Designing a minibinder for a DUF3726 domain-containing protein

How can a small protein cover a surface where oily side chains lie among charged groups and exposed backbone? Hydrophobic groups benefit from being buried, while polar groups need new partners to replace the water they lose. This site on a DUF3726 domain-containing protein from Rhodobacterales presents both kinds. All structures and binding outcomes here come from computation, and none is a laboratory measurement.

Target sequence, possibly a single domain: MIVQAGDDWSLGEVQSLCVKAARGAGRAVGLAEDAGRAARWLHARGQDGTGALARLLQATDGLPVSKLVPRLPDFSPAHEGICPLVLGGYLSDMGTLPSGPIGPVWSPELLQPLLANLSASGVDVVFPPSVHEPVTARMMPRMTMLNPSQSRAEVSPETMDALLVFAARTYAPATAQSRAGAGSALSDND

Starting binder sequence: SREARREFREAVKEFLRFAEKLLYRADRNFTTAEAMEEQLEELREERDDDDDDDEEIEEAYEEAIEEFREKARSILAFILREARNLIELAERL

The binder meets the target with two helices. The first runs from the target's Val29 and Asp34, past Asp93 and Tyr90, to Ser66 and Val69. The second lies against the target's Leu72, Tyr90, Asp93 and Met94. Each trial makes substitutions in the best design so far and is compared with it.

Trial 1. What happens with arginine in place of Gln39, on the binder's first helix?

Result: Predicted affinity is much lower. Glutamine hydrogen bonds to the backbone of the target's Ser66 and Val69. The longer, charged arginine cannot be placed reliably, so the contacts leave the cause uncertain. Gln39 stays.

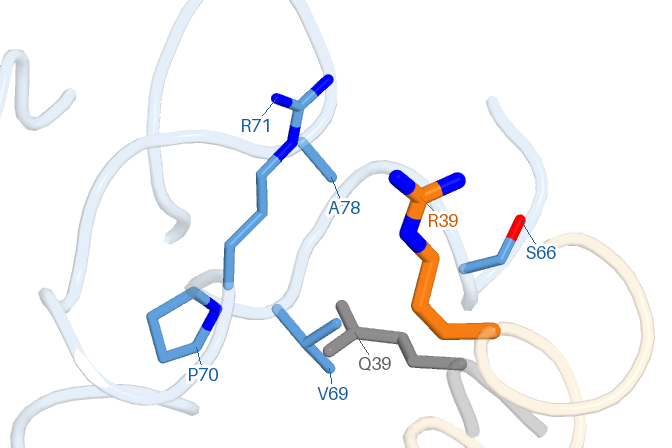
Arginine in place of Gln39 near target Ser66, Val69 and Arg71, with the old side chain gray, the new one orange and target residues blue. Dashes in these pictures mark polar contacts in a single prediction; the description keeps to bonds found in a majority of the models.

Trial 2. How does the binder fare with leucine in place of Met36, on the same helix?

Result: It is expected to be a much stronger binder. Methionine rests against the target's Leu72 and Tyr90, and leucine touches both while also reaching Val69. Its branched, less flexible side chain probably fits this hydrophobic patch more snugly. Leu36 is carried forward.

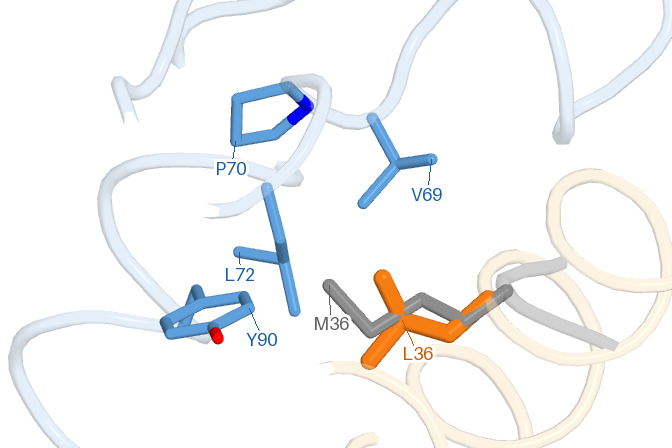
Leucine in place of Met36, beside target Val69, Leu72 and Tyr90.

Trial 3. What about phenylalanine in place of Lys71, on the second helix?

Result: Predicted affinity is lower. Lysine lies along the target's Asp93 and Met94, whereas phenylalanine touches only Asp93, and the binder's Asn29 and Phe68 stop packing against that aspartate. An acidic neighbor plausibly suits a flexible, positive side chain better than an aromatic ring. Lys71 remains.

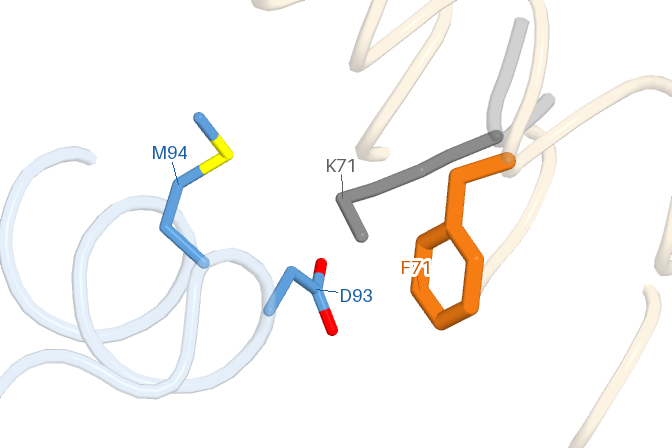
Phenylalanine in place of Lys71, with target Asp93 and Met94.

Trial 4. What follows from glycine in place of Gln39?

Result: A much weaker binder is expected. Glycine only grazes the target's Ser66 and Val69, giving up glutamine's hydrogen bonds and its contact with target Arg71. A new salt bridge from binder Glu46 to that arginine apparently cannot compensate, and glycine may also loosen the helix. Gln39 is kept.

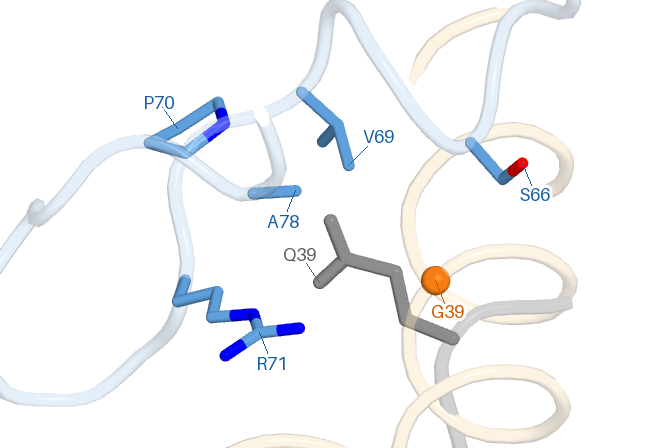
Glycine in place of Gln39, near target Ser66, Val69 and Arg71.

Trial 5. What is the combined effect of methionine in place of Ala35, alanine in place of Glu67 and valine in place of Phe68?

Result: Predicted affinity is about the same. On the first helix, methionine keeps alanine's contacts with target Val65 and Val69 and adds Val86. On the second, Ala67 still touches target Met94, while Val68 retains Tyr90 and Met94 but loses Asp93. Gains and losses may cancel, or each may be small. None of these substitutions is kept.

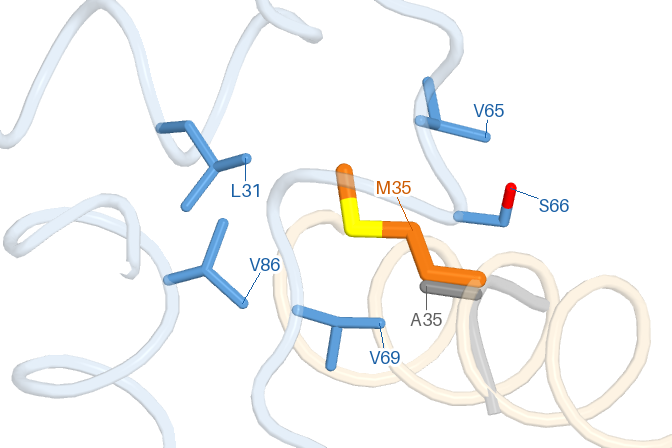
Methionine in place of Ala35, among target Val65, Val69 and Val86.

Trial 6. How about isoleucine in place of Glu38, leucine in place of Tyr61 and arginine in place of Phe68?

Result: This combination has much lower predicted affinity. Ile38 still touches target Ser66, but Leu61, on the second helix, lacks tyrosine's hydrogen bond to the backbone of target Leu72. Arg68 keeps target Tyr90 while losing Asp93 and Met94. The missing bond and a charge beside a hydrophobic patch are both plausible causes, though neither is isolated. The set is dropped.

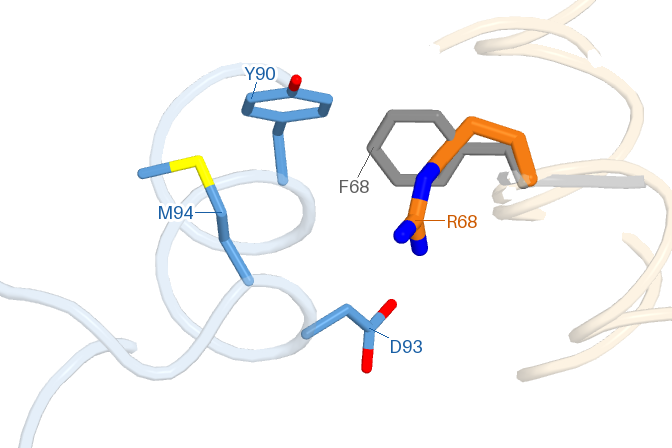
Arginine in place of Phe68, with target Tyr90, Asp93 and Met94.

Trial 7. What does isoleucine in place of Leu36 do?

Result: The design is expected to be a weaker binder. Leucine reaches the target's Val69, Leu72 and Tyr90, but its isomer reaches only Tyr90. Isoleucine branches closer to the backbone, and since methionine, leucine and isoleucine are all hydrophobic, shape seems to decide among them. Leu36 stays.

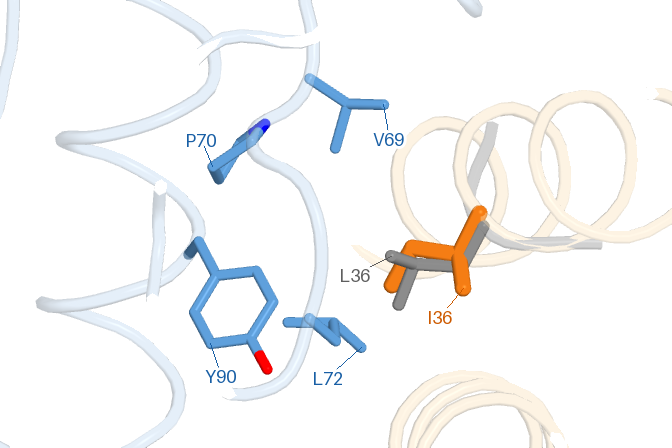
Isoleucine in place of Leu36, beside target Val69, Leu72 and Tyr90.

Trial 8. What comes of alanine in place of Phe18, glutamine in place of Asn29 and isoleucine in place of Thr32, all on the first helix?

Result: Predicted affinity is higher. Position 18 has no lasting target contact either way, position 29 still hydrogen bonds to target Asp93, and position 32 still leans on target Tyr90. Isoleucine may offer that ring a more hydrophobic surface, but the unchanged partners do not explain the gain or single out a substitution. All three are carried forward.

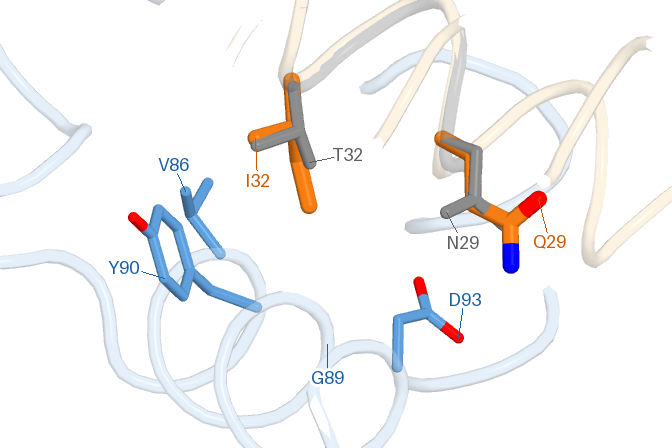
Isoleucine in place of Thr32 and glutamine in place of Asn29, near target Tyr90 and Asp93.

Trial 9. How does the design respond to glycine in place of Ala35?

Result: Predicted affinity is essentially unchanged. Alanine sits against the target's Val65 and Val69, which glycine merely brushes. The binder's Glu34 picks up contact with Val65, perhaps offsetting the loss. Ala35 remains.

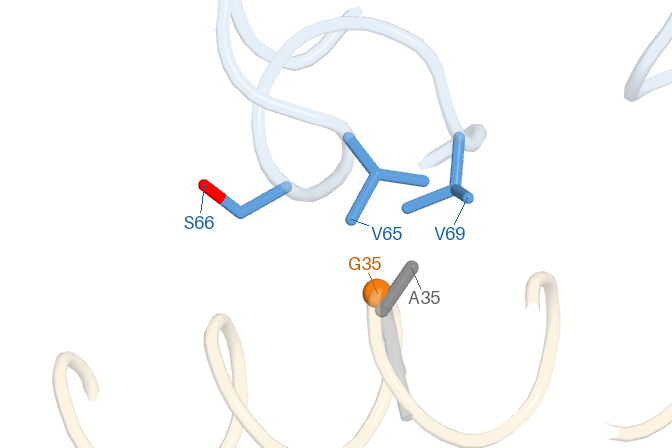
Glycine in place of Ala35, with target Val65, Ser66 and Val69.

Trial 10. What happens with serine in place of Ala35, lysine in place of Gln39 and histidine in place of Ala60?

Result: A binder of similar strength is expected. Serine keeps target Val65 but loses Val69. Lysine gives up glutamine's backbone hydrogen bonds and approaches the target's similarly charged Arg71, yet lies against Ser66, Val69 and Ala78. On the second helix, histidine settles against target Pro73, which alanine hardly reaches. New packing may compensate, so glutamine's bonds appear not to be indispensable. The best design so far stands.

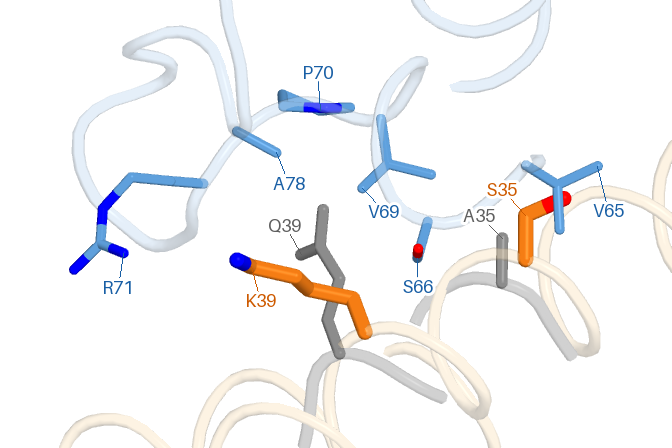
Lysine in place of Gln39 and serine in place of Ala35, near target Val65, Ser66, Val69, Arg71 and Ala78.

Trial 11. What about arginine in place of Ala60, asparagine in place of Glu67 and tyrosine in place of Phe68?

Result: Predicted affinity is far lower. Arg60 gains contact with target Pro73, but Asn67 and Tyr68 both lose target Met94, although tyrosine keeps Tyr90 and Asp93. Reduced coverage of the methionine may contribute, but no one substitution can be blamed. All are discarded.

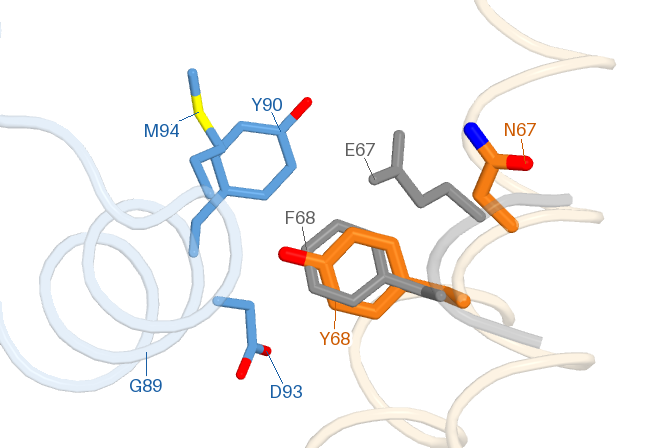
Tyrosine in place of Phe68 and asparagine in place of Glu67, with target Tyr90, Asp93 and Met94.

Trial 12. How does the binder fare with tyrosine in place of Phe8, asparagine in place of Asp27 and leucine in place of Phe68?

Result: There is little change in predicted affinity. On the first helix, position 8 makes no consistent target contact before or after. Aspartate hydrogen bonds to the backbone of target Val29 and Gly30, while asparagine touches both but bonds only to Gly30. Leu68 loses target Asp93 but preserves hydrophobic contact with Tyr90 and Met94, which may suffice. Nothing is carried forward.

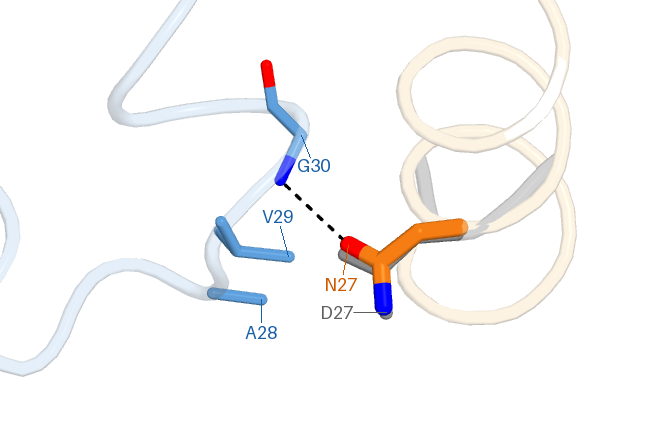
Asparagine in place of Asp27, beside target Ala28, Val29 and Gly30.

Trial 13. What does asparagine in place of Asp27 do alone?

Result: Predicted affinity again holds level. The hydrogen bond to target Gly30 survives, and the one to Val29 gives way to simple contact. A negative charge therefore seems unnecessary here. With no gain, Asp27 stays.

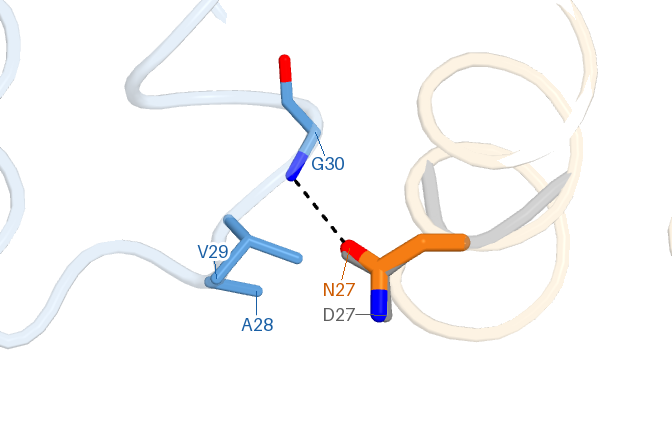
Target Ala28, Val29 and Gly30 around asparagine in place of the binder's Asp27.

Trial 14. What follows from asparagine in place of Gln29, leucine in place of Thr31 and valine in place of Phe68?

Result: This is expected to be a weaker binder. Asn29 keeps the hydrogen bond to target Asp93 with less packing, and Val68 loses that aspartate. Threonine touches target Ala28, whereas the new leucine meets Val65, and the binder's Asp27 loses its bonds to the target backbone. The first helix may have shifted, though the cause is not isolated. The set is dropped.

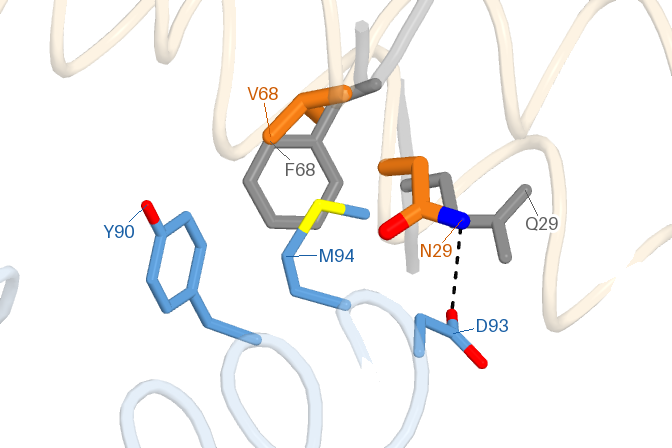
Valine in place of Phe68 and asparagine in place of Gln29, with target Tyr90, Asp93 and Met94.

Trial 15. What comes of lysine in place of Arg28, arginine in place of Gln29 and glycine in place of Ala60?

Result: Predicted affinity is lower. On the first helix, Arg28 forms salt bridges with target Asp34 and Asp93. Lysine keeps the Asp34 bridge but loses Asp93 and Gly89. Arg29 trades glutamine's hydrogen bond for a salt bridge to Asp93, and Gly60 scarcely meets the target. Arginine's broad charged tip may span the acids better from position 28, but the other substitutions could also matter. None is kept.

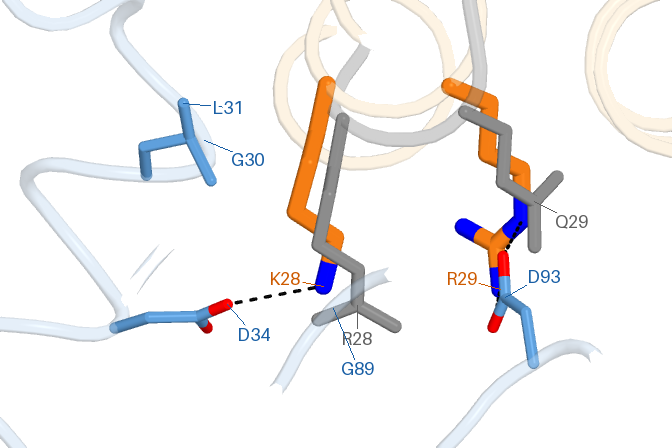
Lysine in place of Arg28 and arginine in place of Gln29, near target Asp34, Gly89 and Asp93.

The best design overall comes from trial 8 and is expected to be a much stronger binder than the start, with a confidently predicted interface. It carries alanine in place of Phe18, glutamine in place of Asn29, isoleucine in place of Thr32 and leucine in place of Met36.

Final sequence: SREARREFREAVKEFLRAAEKLLYRADRQFTIAEALEEQLEELREERDDDDDDDEEIEEAYEEAIEEFREKARSILAFILREARNLIELAERL

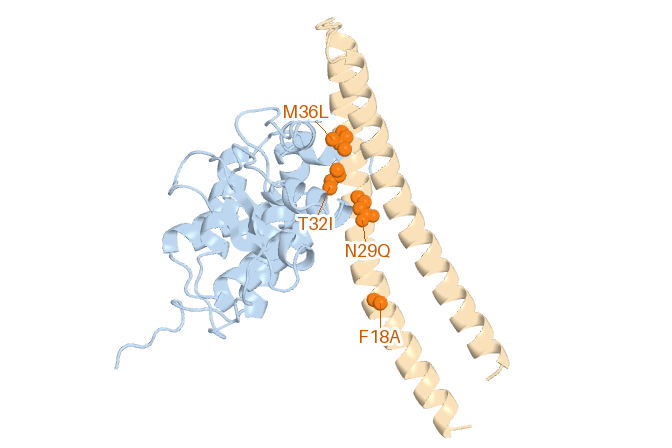
The final complex, with the target pale blue, the binder pale orange and side chains that differ from the start as orange spheres.

For this target, the predictions favor well-shaped hydrophobic contacts flanked by polar partners. The clearest preference is leucine at binder position 36, against target Val69 and Leu72. They also favor glutamine at 39 for the backbone of target Ser66 and Val69, and lysine at 71 beside target Asp93. Evidence from combined substitutions is less direct, but supports arginine at 28 between the target's acids, glutamine at 29 with isoleucine at 32, tyrosine at 61 for the target's Leu72 backbone, and a nonpolar side chain at 68 over target Tyr90 and Met94. Position 35 appears tolerant, and 27 accepts aspartate or asparagine. The predictions argue against methionine or isoleucine at 36, arginine or glycine at 39, phenylalanine at 71, and combinations that take both 67 and 68 away from the target's Met94.